# Mutating a nanobody against a flavin reductase-like protein

The target is a flavin reductase-like domain-containing protein. Its site is a patch of helices and loops where acidic side chains lie beside nonpolar ones.

Target sequence: MFLDVKDLNPQQCYQALVAAVIPRPIAWISTISASGVLNLAPYSFFTVASCQPLVLSVTQILPRDLQHKDTLTNLQQTGECVVNIVDQDAVELMNATCANFPADVDEFDVVAVPKVESKLVQVPGVAISPVRFECKLRQIITISDQPMGGSMMLLDVLAIHSADSCSSEQQILTEKINAVGKMGGSSYSTTAASFELRRPA

Starting nanobody: QVQLVESGGGLVQAGGSLRLSCAASGFTGPPRIMYWYRQAPGKEREWVAAILLRRGTTEYADSVKGRFTISRDNAKNTVYLQMNSLKPEDTAVYYCYVFGGEGYWGQGTQVTVSA

Computed backbone of the complex, before any changes:
């Protein structure tokens, strides 16, 4: 099958990309508004942008109904967030935070997500997350502010916290994380089954 | 019908120990995460401990770390909270919580720690 992008509408483009760009890591992001209201929402357009300086990239796609703004808005106001990795045990709890809540609603309370205080930012993390990153907003790169347009949030990583079960002697043990990935539609993948390939010399 | 039943609360002197239990029934399968929360008089409800299904991984609030131990018996669908070295500030109603499609709370069990 061949698809020329100029012949597709934005929804068709979105569906093709999310079906093919898999598995996607998940950033479950906590933020705080200028008035102190917490927000918690997951994003699957997430990757490493740089290792020196240490920067994560998370892209928000503007929905057609323009309703989901709290994470980006809060980052613009307060400049801080926590990126929480989601494991297989927490994925249902994470999914519950995707419901369309009003802006003055704290998802931590409504879904009863356990909080833990951060050390370098005011925003709490998710206590059951295997790995979390305390972050400061570096830059927002807006590709388009039209419906289905993207805004890429570049996040300076200030601190890394890993659960004791996922770490040993300052090393994060990837096989202990059991992270989930986003697939097409409502599907998720596990990372319980992996294999090794020796890198060529 | 989902039910969560806590037991094991009571009055204990500071430095003492209690073991709480929460029996879960009516779930389609074993809950992936089982939690303890507590609420002291005049305060908001706070998270205490969690236990994850796959590896028995446990997480604790900083205020109880090293003193409390959460465990579960999957055959009985029961979660336990062993509370050692109890302090007056541990006085609260302790709630079991499970998320499975929606949130389920137990009725709570009172723990009172006297000086």
């Amino acid at each position: 099958m061949f698809l020329d992008v100029k012949d597709l509408n934005p929804q068709q483009c979105y569906q093709a990309l999310v079906a093919a760009v898999i598995p996607r890591p998940i950033a479950w992001i906590s933020t705080i508004s200028a008035s102190g209201v917490l927000n918690l929402a997951p994003y699957s357009f997430f990757t490493v942008a740089s290792c020196q300086p240490l920067v994560l990239s998370v892209t928000q796609i503007l929905p057609r109904d323009l309703q989901h703004k709290d994470t980006l808005t809060n980052l613009q106001q307060t400049g801080e967030c926590v990126v929480n990795i989601v494991d297989q045990d927490a994925v249902e709890l994470m999914n519950a935070t995707c419901a369309n809540f009003p802006a003055d609603v704290d998802e931590f309370d409504v879904v009863a997500v356990p909080k833990v205080e951060s050390k370098l930012v005011q925003v709490p993390g998710v206590a059951i997350s295997p790995v979390r990153f305390e972050c400061k907003l570096r830059q927002i790169i807006t590709i388009s502010d039209q419906p289905m347009g993207g805004s890429m949030m570049l996040l300076d990583v200030l601190a890394i916290h890993s659960a004791d079960s996922c770490s040993s002697e300052q090393q994060i043990l990837t096989e202990k994380i059991n992270a989930v990935g986003k697939m097409g539609g409502s599907s998720y993948s596990t990372t319980a089954a992996s294999f090794e390939l020796r890198r060529p010399a | 019908q989902v039910q969560l039943v806590e037991s094991g609360g009571g009055l204990v002197q500071a430095g003492g120990s209690l073991r709480l239990s929460c029996a879960a029934s009516g779930f389609t399968g074993p809950p992936r995460i089982m939690y303890w929360y507590r609420q002291a008089p005049g305060k908001e409800r706070e998270w205490v401990a969690a236990i994850l299904l796959r590896r028995g991984t446990t997480e604790y609030a900083d205020s109880v770390k090293g003193r409390f131990t959460i465990s579960r018996d999957n055959a009985k669908n029961t979660v336990y909270l062993q509370m050692n070295s109890l302090k007056p500030e541990d006085t609260a109603v302790y709630y079991c919580y499970v998320f499975g499609g929606e949130g389920y709370w137990g009725q709570g069990t009172q723990v009172t720690v006297s000086a």

Every structure and every verdict on binding here is computed, not measured. Numbering runs sequentially along each chain and follows no antibody scheme.

Initially, binder Arg32 and Ile33 in CDR1 and Leu52, Leu53 and Arg54 in CDR2 surround target Asp89. Binder Phe99 in CDR3 rests on a helix, while binder Tyr35, Tyr37, Trp47, Tyr97 and Trp105 meet the surface around target Ala112 and Pro114. This design is the first running best. Each variant is built on the running best and compared with it, and only improvements are carried forward.

1. Leu52→Gly and Arg55→Gln, both in CDR2, have a strongly negative predicted effect. Leu52 lies against target Asp89, whereas Arg55 has no stable partner. The variant cannot be placed reliably on the target, perhaps because glycine removes packing and loosens the loop, though either mutation could be responsible.

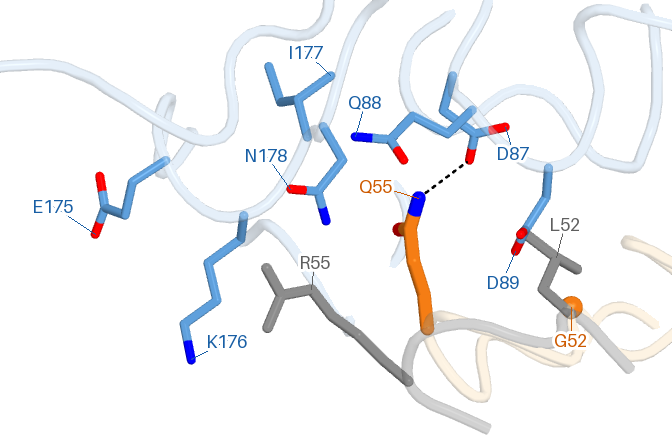
Leu52→Gly and Arg55→Gln near target Asp89 and Asn178, with old side chains gray, new ones orange and target residues blue. Throughout, dashed lines are the polar contacts of just the one model drawn; the text goes by what most predictions agree on, which may be fewer bonds.

2. With Leu52→Val in CDR2 and Tyr97→Phe in CDR3, the modelled interaction gets weaker. Valine still reaches target Asp89 and phenylalanine still meets target Ala112, but removing the hydroxyl ends a hydrogen bond to the target's Val111 backbone. CDR2 also loses hydrogen bonds, which a new salt bridge from binder Arg54 to Asp89 apparently cannot offset.

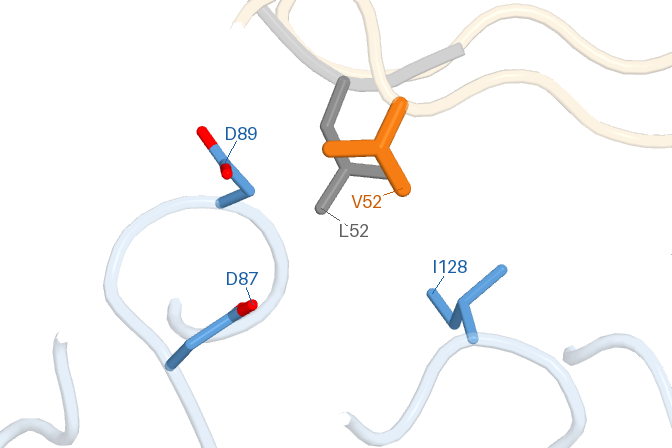
Leu52→Val beside target Asp87, Asp89 and Ile128.

3. Ala50→Val in CDR2 and Phe99→Trp in CDR3 are predicted to be deleterious. Ala50 only grazes target Ile128, while Phe99 covers target Glu92, Leu93 and Ala96. No dependable binding arrangement emerges. Both replacements add bulk, so crowding at either position is plausible.

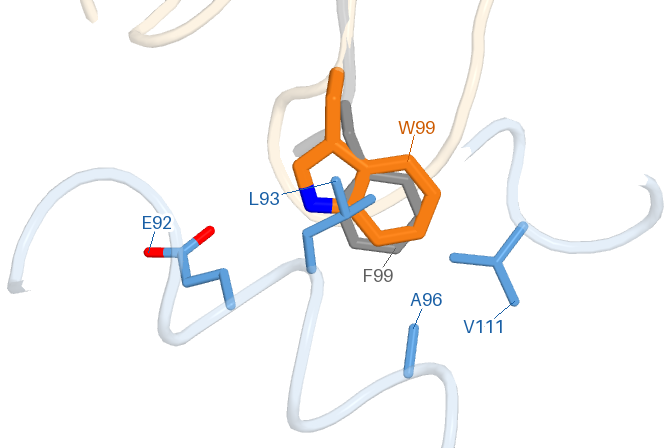
Phe99→Trp against target Glu92, Leu93, Ala96 and Val111.

4. Arg54→Trp in CDR2 and Tyr97→Leu in CDR3 are predicted to be roughly neutral. Tryptophan preserves packing against target Gln88 and Asp89 and the backbone hydrogen bond to Asp89, but drops the bond to Gln88. Leucine loses the bond to target Val111 and scarcely reaches Ala112. One mutation may be compensating for the other.

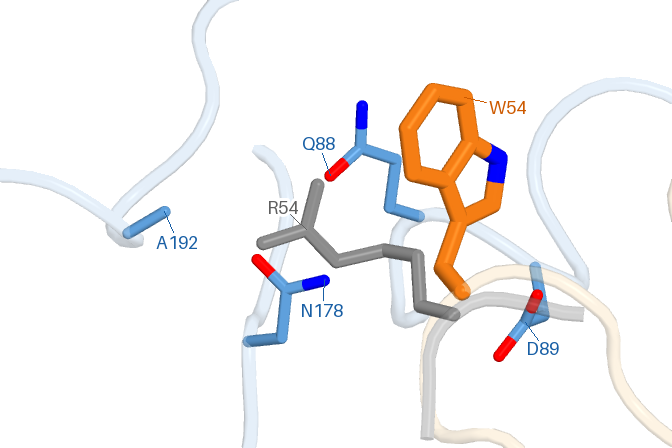
Arg54→Trp near target Gln88, Asp89 and Asn178.

5. For Arg32→Asn in CDR1 with Arg55→Asn in CDR2, the predicted effect is negative. Short, neutral asparagine cannot reproduce Arg32's salt bridge to target Asp89. Removing positive charge near an acidic site probably hurts, though the variant's placement is too uncertain to show how.

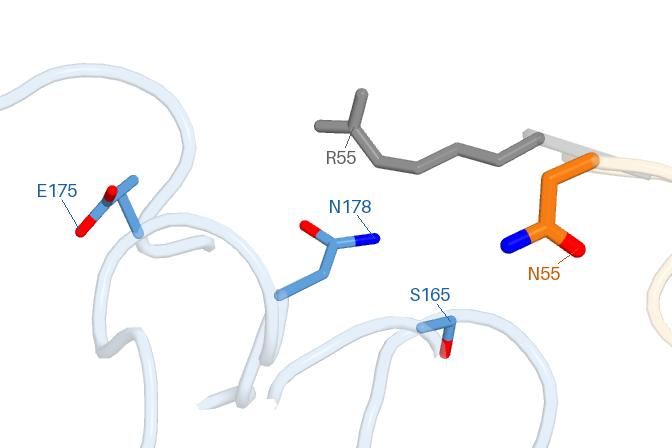
Arg55→Asn near target Ser165, Glu175 and Asn178.

6. Arg54→Lys and Arg55→Thr in CDR2 make the modelled interaction much weaker. Arg54 hydrogen-bonds to target Gln88, and lysine retains its charge but lacks its flat, branched tip. No trustworthy complex results. Arg55 is again among the residues replaced, so it may matter in a way its contacts do not explain.

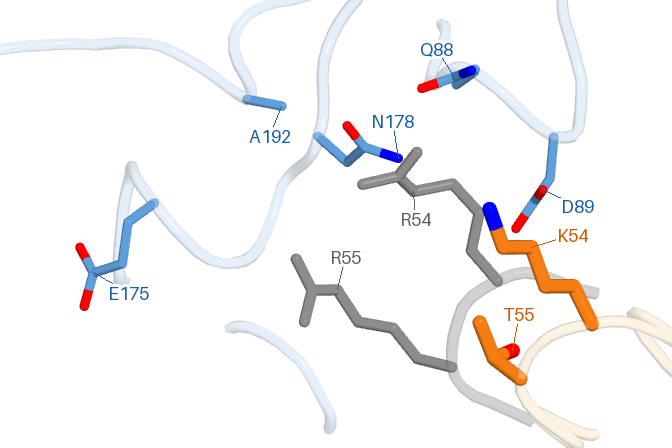
Arg54→Lys and Arg55→Thr near target Gln88, Asp89 and Glu175.

7. Leu52→Ile and Leu53→Met in CDR2, with Tyr97→His in CDR3, are predicted to be strongly deleterious. The leucines engage target Asp89 through packing and a backbone hydrogen bond, respectively, and Tyr97 bonds to target Val111. New shapes could disturb either area, but without a reliable model the cause stays open.

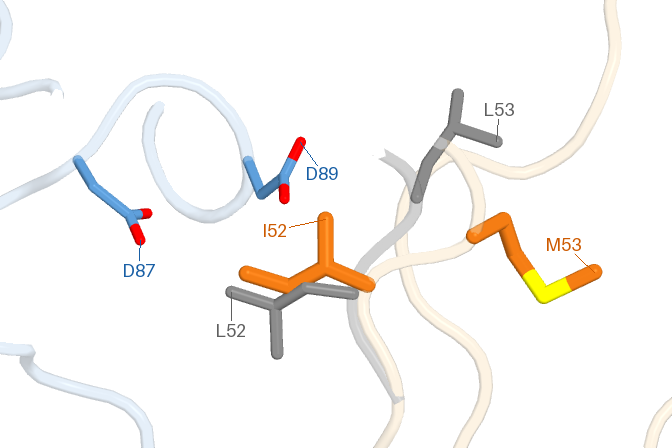
Leu52→Ile and Leu53→Met, overlaid on the earlier design's pose, beside target Asp87 and Asp89.

8. With Arg54→His and Thr57→His in CDR2, the modelled interaction gets stronger. His54 gives up target Gln88, keeps its backbone bond to Asp89 and adds packing against target Asn178. Where Thr57 only brushes target Ser165, His57 hydrogen-bonds to it and also reaches Ala163. Histidine's polar ring suits both roles, though neither mutation can be credited alone. Both enter the running best.

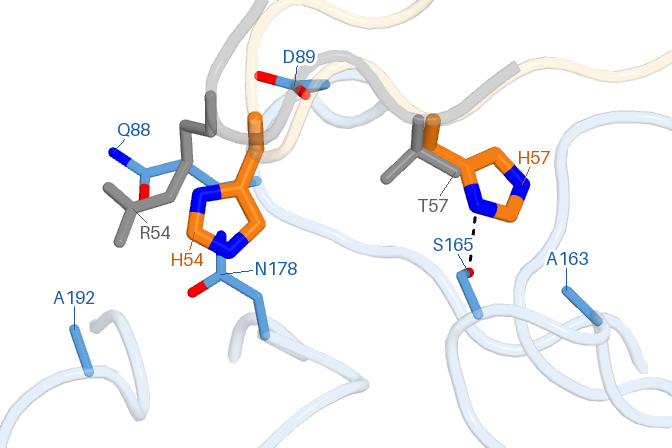
Arg54→His and Thr57→His among target Asp89, Ala163, Ser165 and Asn178.

9. Ile33→Tyr in CDR1 has a positive predicted effect and is carried forward. The larger ring stays against target Asp89 and trades target Ala90 for Ile128. Binder Arg55 gains a salt bridge to Asp89, while CDR2 loses backbone bonds to Asp89 and Leu52's contact with Ile128. The benefit may therefore be partly indirect.

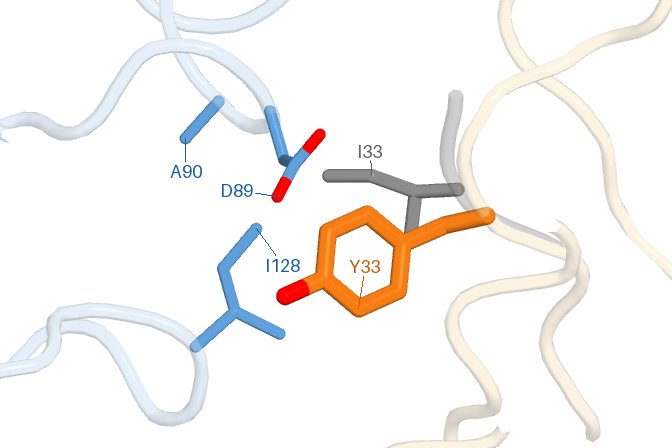
Ile33→Tyr beside target Asp89, Ala90 and Ile128.

10. Phe99→Tyr in CDR3 leaves the modelled interaction essentially unchanged. Either ring covers target Glu92, Leu93 and Ala96, and the added hydroxyl finds no hydrogen-bond partner on the target. The ring itself seems to do the work, and phenylalanine stays.

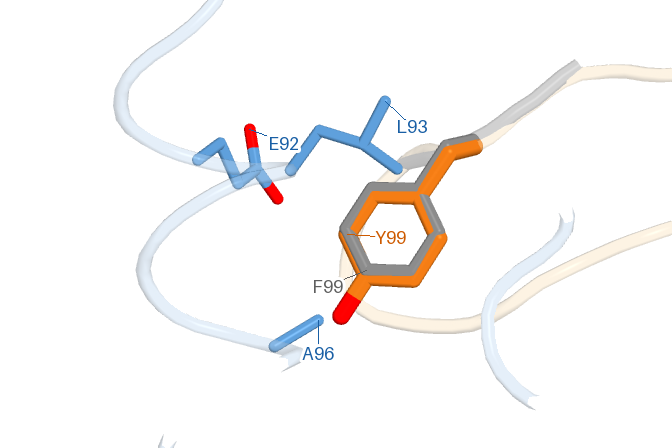
Phe99→Tyr against target Glu92, Leu93 and Ala96.

11. Gly101→Glu in CDR3 is predicted to be highly deleterious. Glycine makes only glancing contact with target Glu92, and the variant has no convincing placement. Glutamate might repel that acid, or the loop may need a backbone shape that glycine adopts most easily.

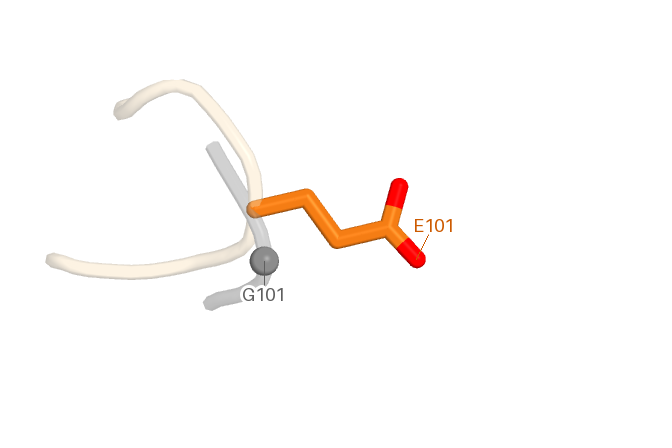
Gly101→Glu overlaid on the earlier design's pose, with no target residue close enough to draw.

12. Tyr97→Leu and Gly101→Arg in CDR3 have a large negative predicted effect. The resulting complex is uncertain, but leucine cannot supply tyrosine's hydrogen bond to target Val111. Because Leu97 is tolerated in variant 4, suspicion falls on position 101. Both charges fare poorly there, suggesting a need for glycine's small size or flexibility.

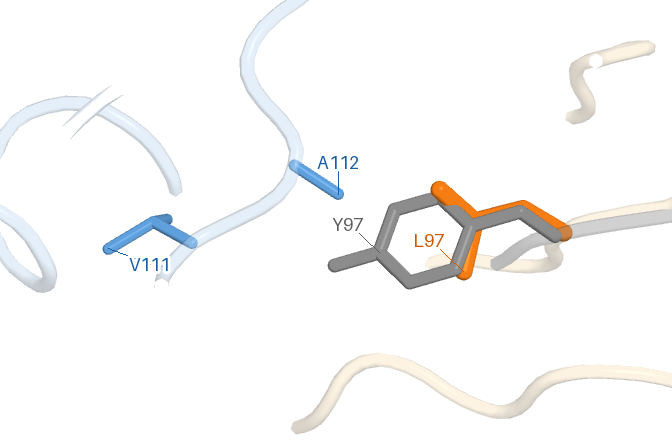
Tyr97→Leu, overlaid on the earlier design's pose, beside target Val111 and Ala112.

13. Tyr33→Thr in CDR1 and His57→Thr in CDR2 are predicted to be beneficial, and both are kept. Thr33 replaces ring packing with a hydrogen bond to target Asp89, while binder Tyr35 and Leu52 take over contact with target Ile128. The restored Thr57 sits against target Ser165, which His57 by now hardly reaches. Binder Arg32 switches its salt bridge from Asp89 to target Glu92, and binder Arg55 loses its bridge to Asp89. The mutations' contributions cannot be separated.

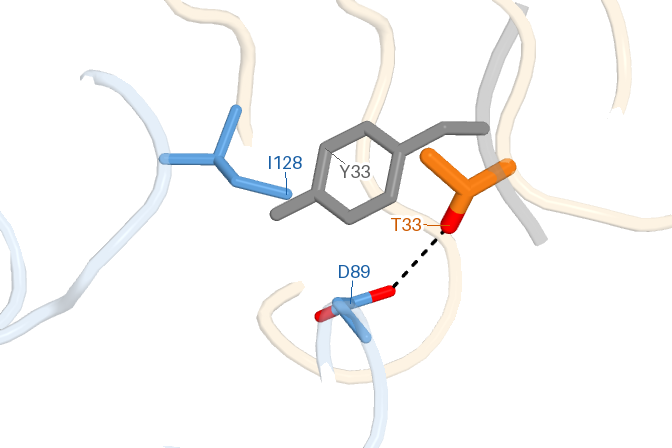
Tyr33→Thr beside target Asp89 and Ile128.

14. After Thr33→Asn in CDR1 and Arg55→Pro in CDR2, the modelled interaction gets far weaker. Asn33 still hydrogen-bonds to target Asp89, now at its backbone. Arg55 has become well connected, with a salt bridge to target Asp87, hydrogen bonds to Asp89 and Ile128, and packing against Pro130 and Ser165. Proline, lacking both charge and a backbone NH, loses nearly all of this and is the likelier cause.

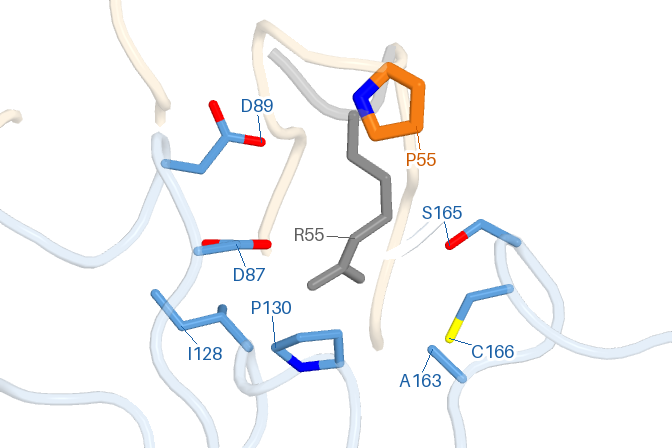
Arg55→Pro among target Asp87, Asp89, Ile128, Pro130 and Ser165.

15. Thr33→Ile, Leu52→Lys and Gly100→Arg, one in each CDR, have a positive predicted effect and join the running best. Ile33 exchanges a hydrogen bond for packing against target Asp89 and Ala90. Lys52 lies along Asp89 as leucine does, but its amine also pairs with target Asp87 and bonds to the Ile128 backbone. Arg100 forms a salt bridge with target Glu92, which glycine only skims, and binder Arg32 returns to Asp89. Better charge matching plausibly explains the joint gain.

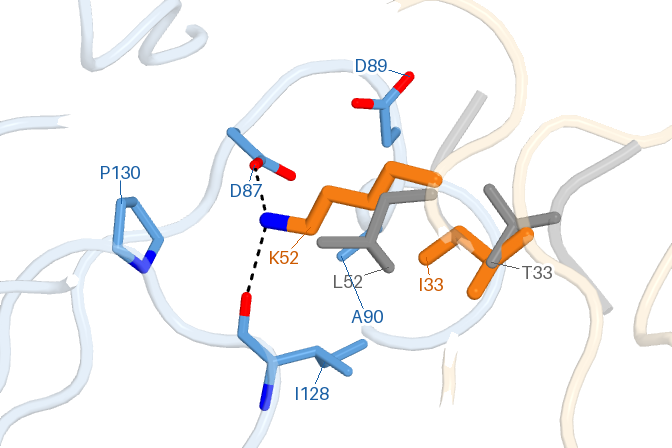
Leu52→Lys and Thr33→Ile among target Asp87, Asp89, Ala90 and Ile128.

16. Ile33→Ala in CDR1 and Phe99→Leu in CDR3 weaken the modelled interaction. Alanine loses target Ala90 and most contact with Asp89. Leucine keeps target Glu92 and Leu93 but misses Ala96 and Val111. Both smaller side chains appear to leave useful surface uncovered.

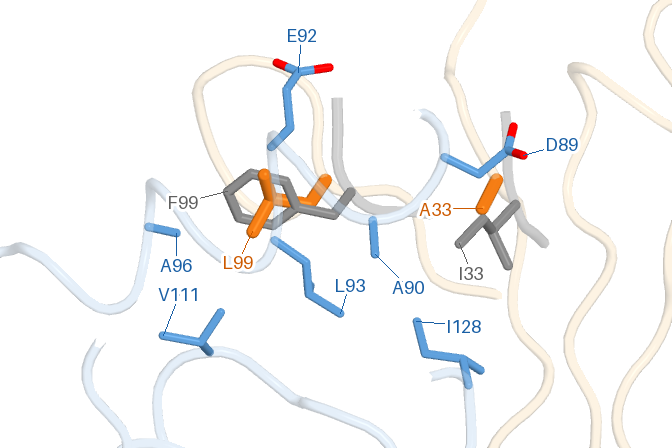
Ile33→Ala and Phe99→Leu near target Asp89, Ala90, Leu93 and Ala96.

17. For Lys52→Trp in CDR2 with Phe99→Leu and Gly101→Ser in CDR3, the predicted effect is strongly negative. Tryptophan hydrogen-bonds to target Asp89 and rests against Ile128, but cannot replace the salt bridge to Asp87. Leu99 loses target Glu92 and Val111, and Ser101 lacks the backbone bond that glycine now makes to Glu92. All three losses may contribute.

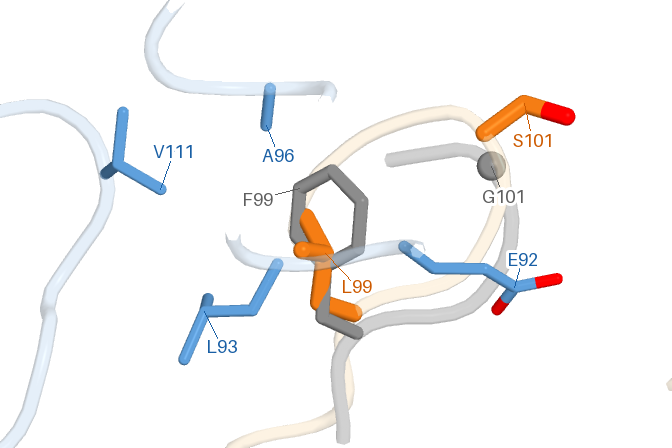
Phe99→Leu and Gly101→Ser near target Glu92, Leu93, Ala96 and Val111.

18. Lys52→Ala in CDR2 and Glu102→Ser in CDR3 are predicted to be severely deleterious. Alanine forfeits both the salt bridge to target Asp87 and the bond to the Ile128 backbone. Position 102 has no lasting target contact in either form, which points to the lysine as the important loss.

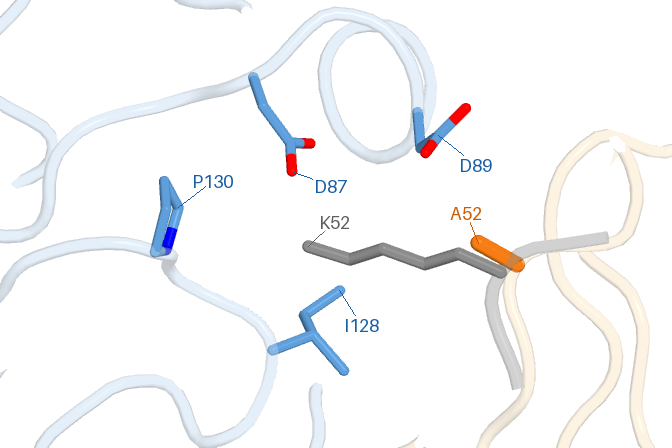
Lys52→Ala beside target Asp87, Asp89, Ile128 and Pro130.

Variant 15 is the best design overall, with a modelled interaction far stronger than the starting one and a confidently predicted interface. Its net mutations are Leu52→Lys, Arg54→His and Gly100→Arg.

Final nanobody: QVQLVESGGGLVQAGGSLRLSCAASGFTGPPRIMYWYRQAPGKEREWVAAIKLHRGTTEYADSVKGRFTISRDNAKNTVYLQMNSLKPEDTAVYYCYVFRGEGYWGQGTQVTVSA

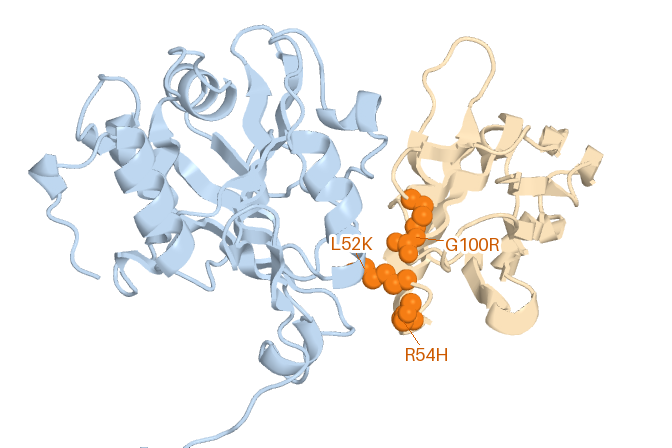
The final complex, target pale blue and binder pale orange, with side chains that differ from the start as orange spheres.

The predictions favor long, positive side chains facing the target's acids: binder Arg32 at Asp89, Lys52 at Asp87, Arg55 at both and Arg100 at Glu92. They also favor phenylalanine or tyrosine at binder position 99, over target Leu93 and Ala96. The best design keeps its aromatics around target Ala112 and Pro114, although only Tyr97 among them is varied. Binder positions 33, 54 and 57 accept several residues, with isoleucine, histidine and threonine in the final combination. The predictions disfavor replacing Gly101, removing the charge at 32, 52 or 55, and putting alanine at 33 or leucine or tryptophan at 99, though most of that evidence comes from combined mutations.